# A helical minibinder against a NYN domain-containing protein

A phenylalanine on a helix near the target's C-terminus was the landmark of this site, with several aromatic side chains of the starting binder gathered around it. The target was a NYN domain-containing protein from the Bacteroidota/Chlorobiota group, and the binder was a three-helix miniprotein of 67 residues. All structures and binding outcomes described here were computed, not measured.

Target sequence: MKKIVLIDGNNVIHKSPALKQLFAKDKNAARRSLIEKVKTRIGRGNSVEFYFDGHSDSKSSGIFFSGNKTADELIRSRIEKTEDHKNMTVVSSDTFITGLAKACGCAVRSSAEFLQSLENEDKVFNGKNINERYVPDNEKPKSSNRKELDFYRKHFT

Starting binder: MRLSPLERLRRRKRKAIRFFDRLYMDPEFAEEFRRELGLTPEESEREIDRMNAEFFRTYDREKRRLQ

Here is the predicted structure of the unmutated complex.
Amino acid sequence: MKKIVLIDGNNVIHKSPALKQLFAKDKNAARRSLIEKVKTRIGRGNSVEFYFDGHSDSKSSGIFFSGNKTADELIRSRIEKTEDHKNMTVVSSDTFITGLAKACGCAVRSSAEFLQSLENEDKVFNGKNINERYVPDNEKPKSSNRKELDFYRKHFT
Amino acid sequence: MRLSPLERLRRRKRKAIRFFDRLYMDPEFAEEFRRELGLTPEESEREIDRMNAEFFRTYDREKRRLQ
């Protein structure tokens, strides 16, 4: 199955001192640098989508500009519309984005962790590492399952 | 109106997503959850993540059975 890596481009650029400095001089150079770094390191079986604020000079596959909206709005809409949540990884450090991604069952990686992995590994985005969510083993907790169910039913039945 | 088992499962998913979205995005709702379950803040964060992961594991398993 093809996995999707959704990248909050402005957030990632902002978390890299080098890209942030380049962005201040030439926004498109910073965007191209990020895109190239990711595409040369991404493993087979991954589809990458980049989201940026502003307007596009031209249309490119997998690169989305928000136009009159914000990139956050586009990203949230994209996350809400996925039907294959387990195969989507969302890269951002913005809680407005990561909260929704978690709620929908997507994997999440912070921009800092993502940037660090780009510097440290030739195959950072093989299918295992990019798309794994932390999921506890099938533990048998002393859980309050009845209280949790009651809370859910009280608010969402 | 009668729904197929698969459509009923999809409706449960949409409801669960709204519930988790509120837990992750609304601090007052998350605090209410924490207090009603008698959890520390750290325990509550882990429990919400556990509940979310368990829901989607079960959902994915059942979806495969119905296809």
């Amino acid at each position: 199955m093809k996995k999707i890596v959704l990248i909050d481009g402005n957030n990632v650029i902002h978390k890299s001192p080098a890209l942030k400095q380049l962005f201040a001089k030439d926004k498109n150079a910073a965007r191209r640098s990020l895109i190239e770094k990711v595409k040369t390191r991404i493993g087979r079986g991954n589809s990458v989508e980049f989201y940026f604020d502003g307007h596009s000079d031209s249309k490119s596959s997998g690169i989305f500009f928000s136009g009159n909206k914000t990139a956050d709005e586009l990203i949230r809409s994209r996350i809400e519309k996925t039907e294959d949540h387990k195969n989507m990884t969302v890269v951002s450090s913005d809680t407005f984005i990561t909260g929704l991604a978690k709620a929908c069952g997507c994997a999440v990686r912070s921009s800092a962790e993502f940037l660090q992995s780009l510097e440290n590994e030739d195959k950072v985005f093989n299918g295992k590492n990019i798309n794994e969510r932390y999921v506890p083993d099938n533990e048998k907790p002393k859980s309050s399952n009845r209280k949790e169910l009651d809370f859910y039913r009280k608010h969402f039945t | 109106m009668r729904l197929s088992p698969l459509e009923r499962l999809r409706r449960r998913k949409r409801k669960a997503i709204r519930f988790f979205d509120r837990l992750y995005m609304d601090p007052e709702f998350a605090e209410e959850f924490r207090r009603e379950l008698g959890l520390t803040p750290e325990e509550s964060e882990r429990e919400i993540d556990r509940m979310n992961a368990e829901f989607f594991r079960t959902y994915d398993r059942e979806k495969r059975r119905l296809q």

At the outset, binder helix 1 lay against the target stretch from Phe96 to Cys104 and also reached the landmark, Phe151. Helix 2 covered Phe151 and its neighbours, while helix 3 ran past Glu148, Lys102 and Gly105. Each mutant was made from, and compared with, the best design so far, called the incumbent.

## 1. F56Q

With F56Q in helix 3, the binder was predicted to bind far more tightly. Phe56 had rested against the target's Cys104 and Gly105. Gln56 kept the contact with Gly105, reached Ile130 and hydrogen-bonded to the backbone of Ala103, which suggests that this spot favored an amide over a ring with no polar atoms. Binder helix 1 also gained hydrogen bonds, from Lys13 to His85 and from Asp21 to the Leu100 backbone, and Asp21 formed a salt bridge with Arg76. This mutant became the incumbent.

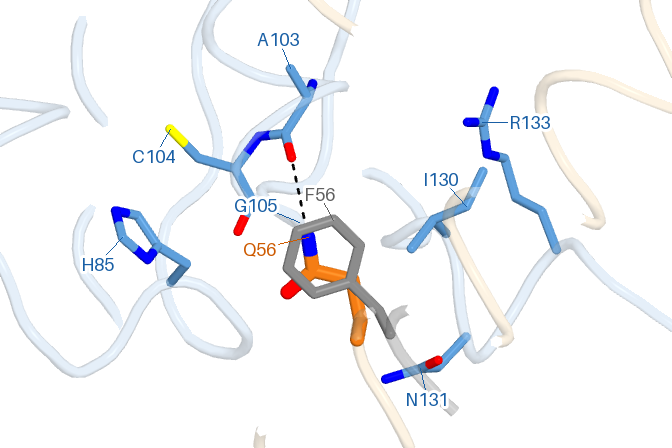
F56Q, with the old side chain in gray, the new one in orange and target residues, including Ala103, Cys104, Gly105 and Ile130, in blue. In every panel, a dashed line is a polar contact in that particular model; the discussion ignores those that don't recur across predictions.

## 2. R57Q

R57Q, one residue along, left the modelled interaction essentially unchanged. Arg57 had only grazed the target's Asn131 and Tyr134, and glutamine still brushed Asn131, so there was apparently little to lose. A new salt bridge from binder Asp49 to Arg133 brought no evident benefit, and the incumbent stood.

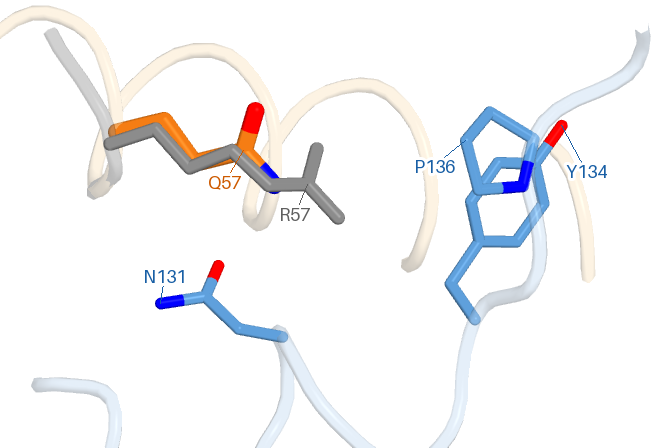
R57Q beside target Asn131, Tyr134 and Pro136.

## 3. D21F and A53R

The double mutant D21F and A53R came out ahead in the prediction. In helix 1, position 21 gave up its salt bridge to Arg76 and its hydrogen bond to Leu100, and the new ring spread across the target's Phe96, Gly99, Leu100 and Ala103. Glycine and alanine leave room on a helix face for a large, flat side chain.

In helix 3, Ala53 had touched Ile130 and Tyr134, whereas arginine merely skimmed Val135. Binder Arg57 meanwhile gained a salt bridge to Asp137. Nonpolar burial by Phe21 is a plausible source of the gain, but neither substitution was tested alone. Both were carried forward in the new incumbent.

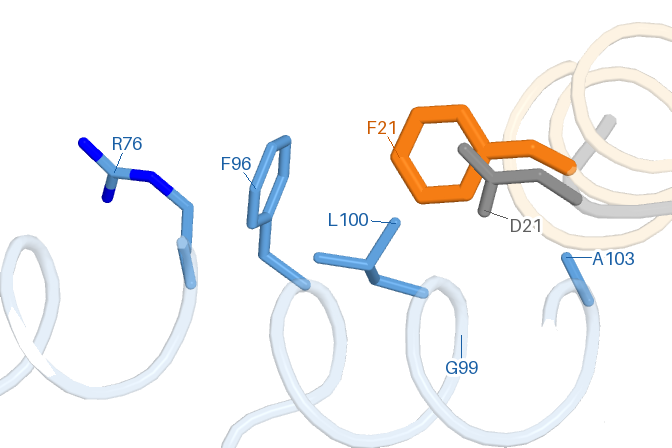
D21F with target Arg76, Phe96, Gly99, Leu100 and Ala103.

## 4. I17L and E36K

When I17L was combined with E36K, the modelled interaction became far weaker. Leucine met the target's Ala103 and Cys104 as isoleucine had. In helix 2, Glu36 had leaned on Phe151 and paired with Lys154, but Lys36 found no lasting partner. The binder shifted, and its Arg10 and Lys13 lost their links to Glu83, His85 and Cys104. Charge reversal near Lys154 could explain this, although the altered branching at position 17 may also have mattered. Both substitutions were dropped.

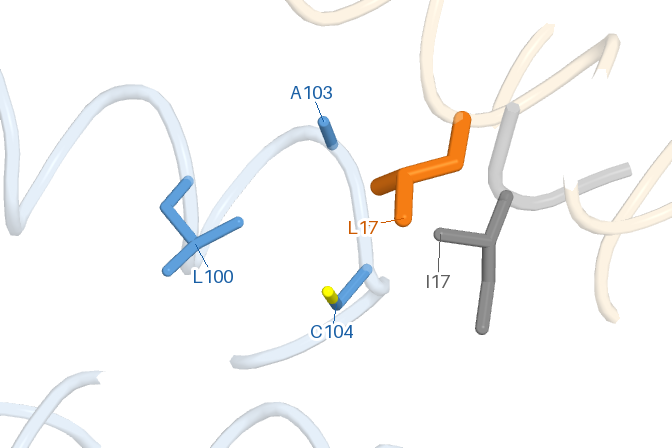
I17L against target Leu100, Ala103 and Cys104.

## 5. F20L and E32D

F20L with E32D finished far behind in the prediction and was discarded. In helix 1, Leu20 still touched the target's Ala103, though with a smaller side chain. In helix 2, Glu32 had contacted Phe151 and hydrogen-bonded to His155, whereas the shorter Asp32 bonded to Asn145 in a different binding pose. Two conservative changes had thus rearranged the complex, and their effects could not be separated.

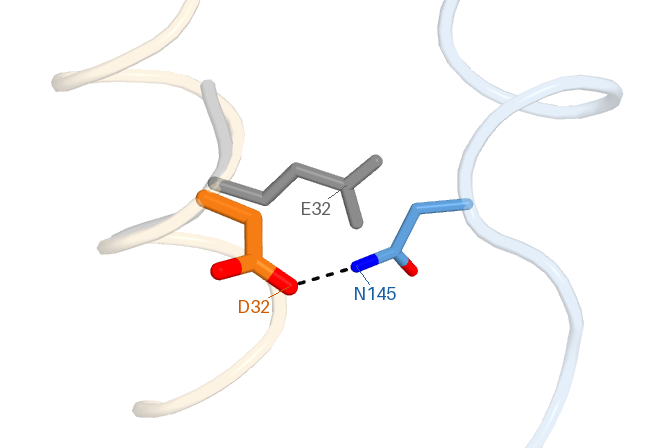
E32D near target Asn145, with the old binder superimposed on the new pose.

## 6. K15H and D60E

Predicted binding held steady with K15H and D60E. Histidine in helix 1 lay against the target's Phe156, as lysine had. In helix 3, the longer Glu60 added a salt bridge to its existing contact with Lys86, while binder Arg57 lost its bridge to Asp137. The exchange may have cancelled out, or both pairs may have counted for little. The incumbent remained.

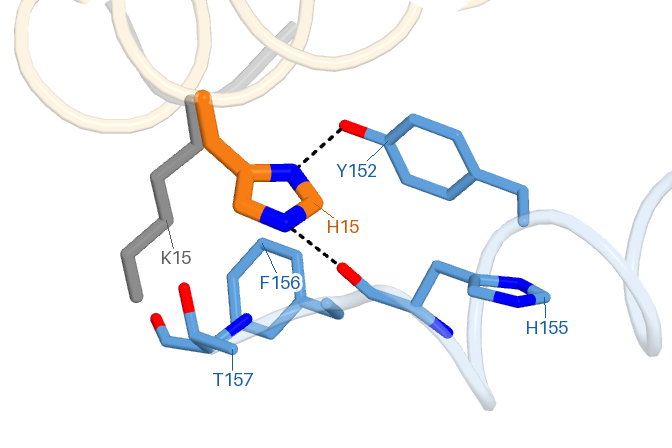
K15H among target Tyr152, His155 and Phe156.

## 7. E47Y

E47Y, in helix 3, made no appreciable difference to the prediction and was not kept. Glu47 had sat close to the like-charged Glu148 of the target. Tyrosine removed that pairing and hydrogen-bonded to Ser144 and Glu148. However, binder Arg50 lost its bonds to Asn145 and Glu148, and Leu37 lost touch with Glu148, perhaps offsetting any benefit.

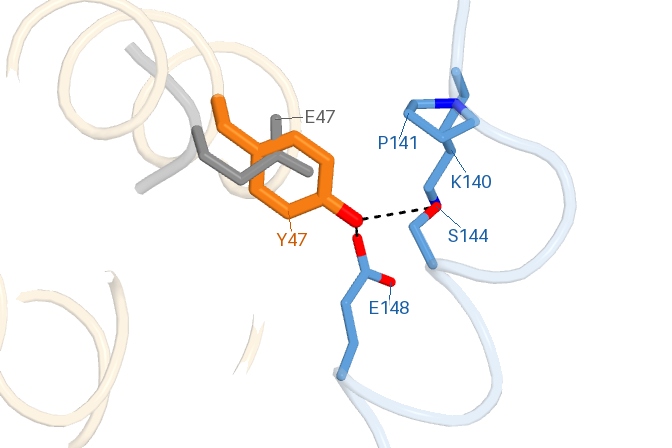
E47Y next to target Ser144 and Glu148.

## 8. L37R

The L37R mutant was predicted to bind about as well as the incumbent, which stayed in place. Leu37, in helix 2, had rested on the target's Lys147 and Glu148, but arginine made no persistent contact. The pose shifted, taking binder Phe29 away from Phe151 and His155, and Glu32 away from Phe151. The contacts do not explain why this cost so little.

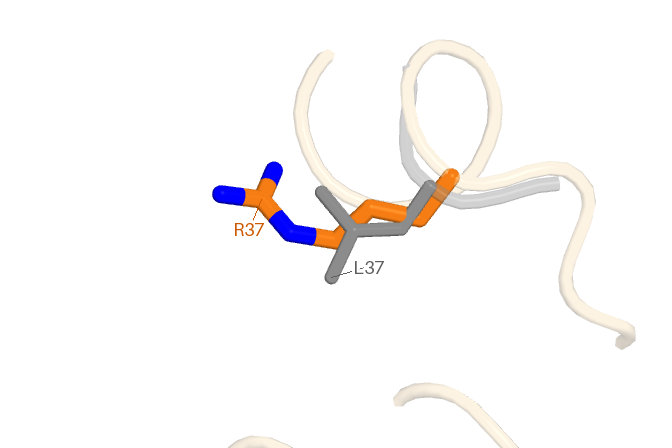
L37R, with the old binder superimposed on the new pose and no target residue near enough to draw.

## 9. N52L

With N52L in helix 3, the binder was predicted to bind far more weakly. Asn52 had hydrogen-bonded to the backbone of the target's Lys102. Leucine, similar in size but nonpolar, could only lean on Ala103. The backbone hydrogen bonds from binder Gln56 to Ala103 and from Lys13 to Cys104 vanished too, as did the Arg57 salt bridge. Asparagine therefore appeared to support a network along the end of this target helix, where backbone carbonyls typically need partners. Asn52 was retained.

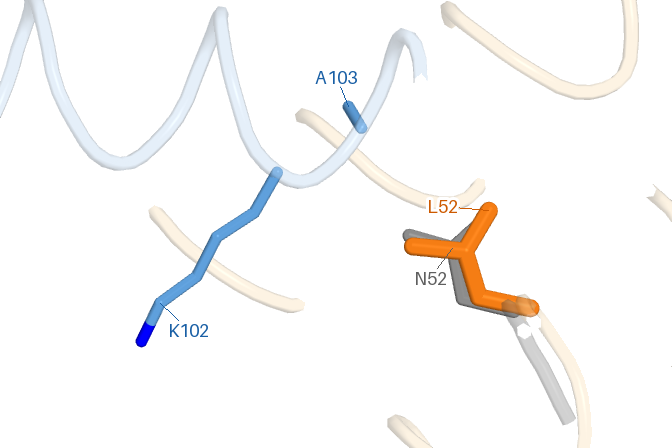
N52L facing target Lys102 and Ala103.

## 10. K15A and E54Q

K15A together with E54Q came out level with the incumbent and was set aside. Even alanine at position 15 reached the target's Phe156, suggesting that lysine's length and charge were dispensable. Glu54, in helix 3, had been only marginally in touch with Asp137, and glutamine had no regular partner. The binder's Arg57 bridge again disappeared without evident cost.

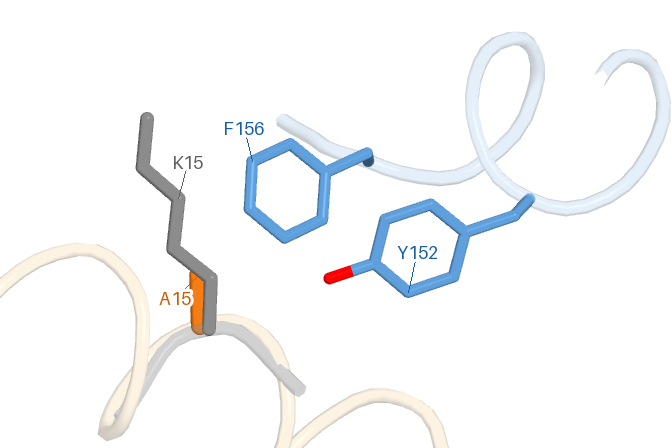
K15A near target Tyr152 and Phe156.

## 11. F19Q and F33R

The modelled interaction got weaker with F19Q and F33R, so neither was adopted. Phe19, in helix 1, had nestled against the target's Phe151 and Tyr152, while glutamine touched His155 instead. In helix 2, Arg33 still reached Phe151, but the binder shifted and its Phe29 left Phe151 and His155. Polar side chains probably suited this aromatic patch less well, though either substitution could have been responsible.

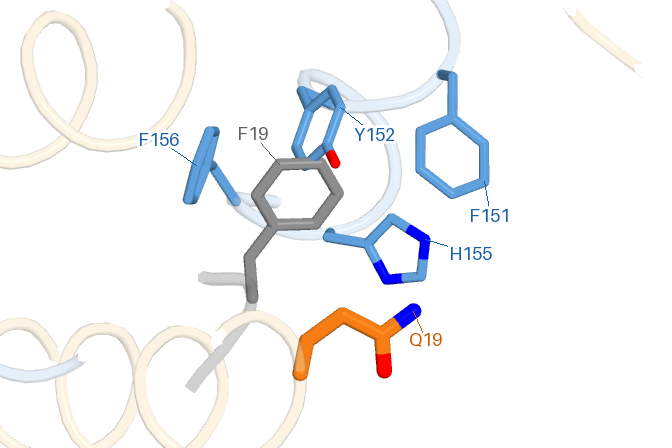
F19Q with target Phe151, Tyr152, His155 and Phe156.

## 12. E32R

Reversing a charge with E32R left predicted binding much as it was, and the incumbent stood. Arginine lay against the target's His155, without glutamate's hydrogen bond or its contact with Phe151. Position 32 apparently did not need an acid. That casts some suspicion on F20L in mutant 5, although the short aspartate might have been disruptive where the long arginine was not.

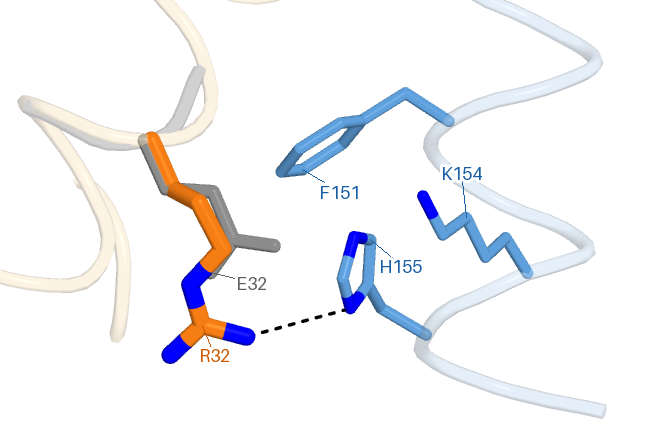
E32R beside target Phe151, Lys154 and His155.

## 13. R50Q

R50Q, in helix 3, neither strengthened nor weakened the modelled interaction noticeably. Arg50 had hydrogen-bonded to the target's Asn145 and formed a salt bridge with Glu148, and glutamine kept neither. Such bonds may yield little when water competes for the same groups. The incumbent was kept.

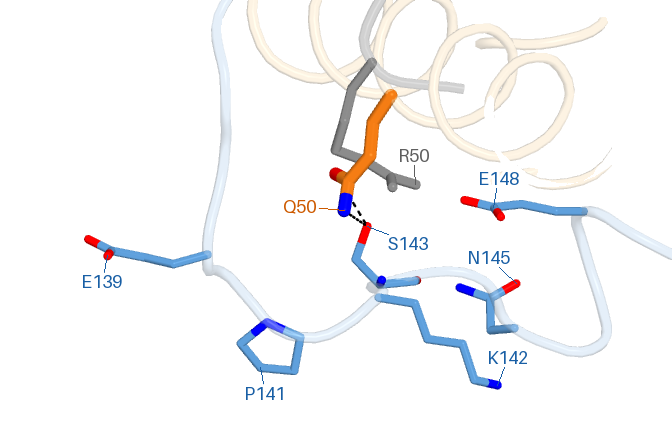
R50Q near target Ser143, Asn145 and Glu148.

## 14. K15S and E47L

The pairing of K15S and E47L roughly tied with the incumbent in the prediction and was not carried forward. Ser15 only brushed the target's Tyr152 and Phe156. Leu47 touched Glu148 without bringing a like charge, while binder Arg50 lost its bond to Asn145. As with tyrosine, removing the acid at position 47 gave no net gain, so any repulsion was probably mild.

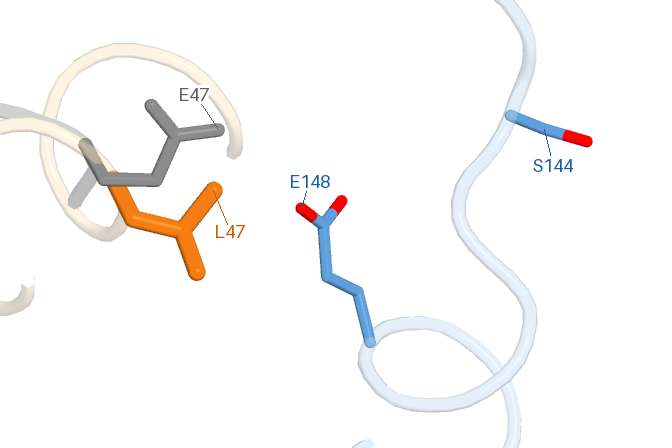
E47L alongside target Ser144 and Glu148.

## 15. A16F and F21L

A mutant carrying A16F and F21L, both in helix 1, fell behind in the prediction. Phe16 made firmer contact with the target's Tyr152 than alanine had, and binder Phe55 gained contacts with Leu149 and Tyr152. Leu21, however, touched only Leu100, giving up Phe96, Gly99 and Ala103. The result fits a preference for a broad ring at position 21, though added bulk at 16 may have contributed. Both were rejected.

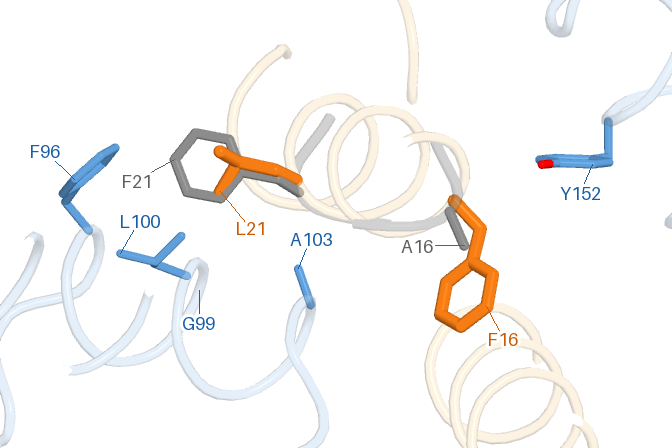
F21L and A16F with target Phe96, Gly99, Leu100, Ala103 and Tyr152.

## 16. F33Y and K63A

F33Y with K63A was predicted to bind more weakly and was dropped. Tyr33 preserved the ring contact with the target's Phe151 but added a hydroxyl. In helix 3, Lys63 had held Glu83 through a salt bridge and a backbone hydrogen bond, and alanine could supply neither. That loss is the more visible explanation, but a penalty for the hydroxyl could not be excluded.

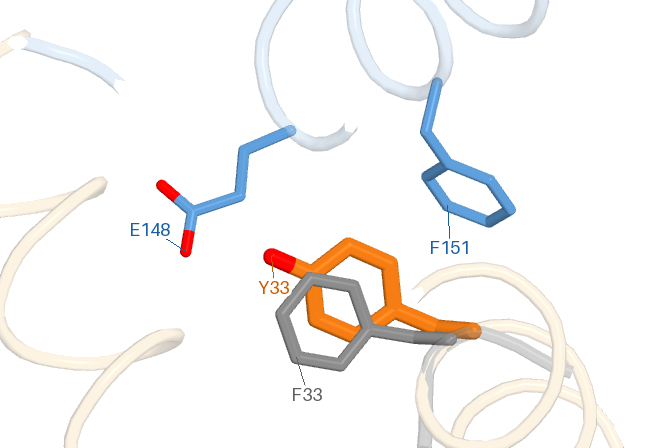
F33Y by target Glu148 and Phe151.

## What the predictions favor

The best design was mutant 3, carrying F56Q, D21F and A53R. It came out far ahead of the start in the prediction, with a confidently modelled interface.

Final binder: MRLSPLERLRRRKRKAIRFFFRLYMDPEFAEEFRRELGLTPEESEREIDRMNREFQRTYDREKRRLQ

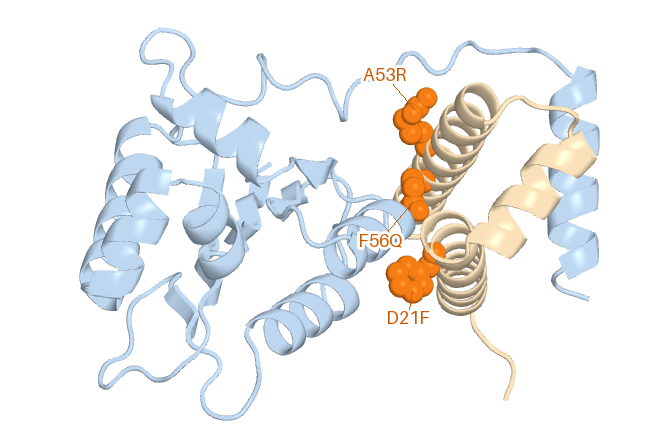
The final complex, with the target in pale blue, the binder in pale orange and the side chains that differ from the start as orange spheres.

Above all, the predictions favored hydrogen bonds to the target backbone at Lys102 and Ala103, supplied by the binder's Asn52 and Gln56. Single substitutions supported both amides, and the nonpolar alternatives, Leu52 and Phe56, fared far worse.

Paired substitutions gave less certain support for aromatic rings: binder Phe21, with Phe20 beside it, on the target's Phe96 to Ala103 surface, and Phe19 and Phe33 around Phe151. With the same caveat, the predictions favored keeping Ile17, an acid at 36 facing Lys154 and a lysine at 63 facing Glu83.

Binder positions 15, 37, 47, 50, 54 and 60 tolerated the changes tried, position 32 accepted arginine, and the Arg57 salt bridge seemed dispensable. The changes to avoid were stripping the amides of their polarity and, more tentatively, shrinking the rings, making them polar or placing a positive charge opposite the target's Lys154.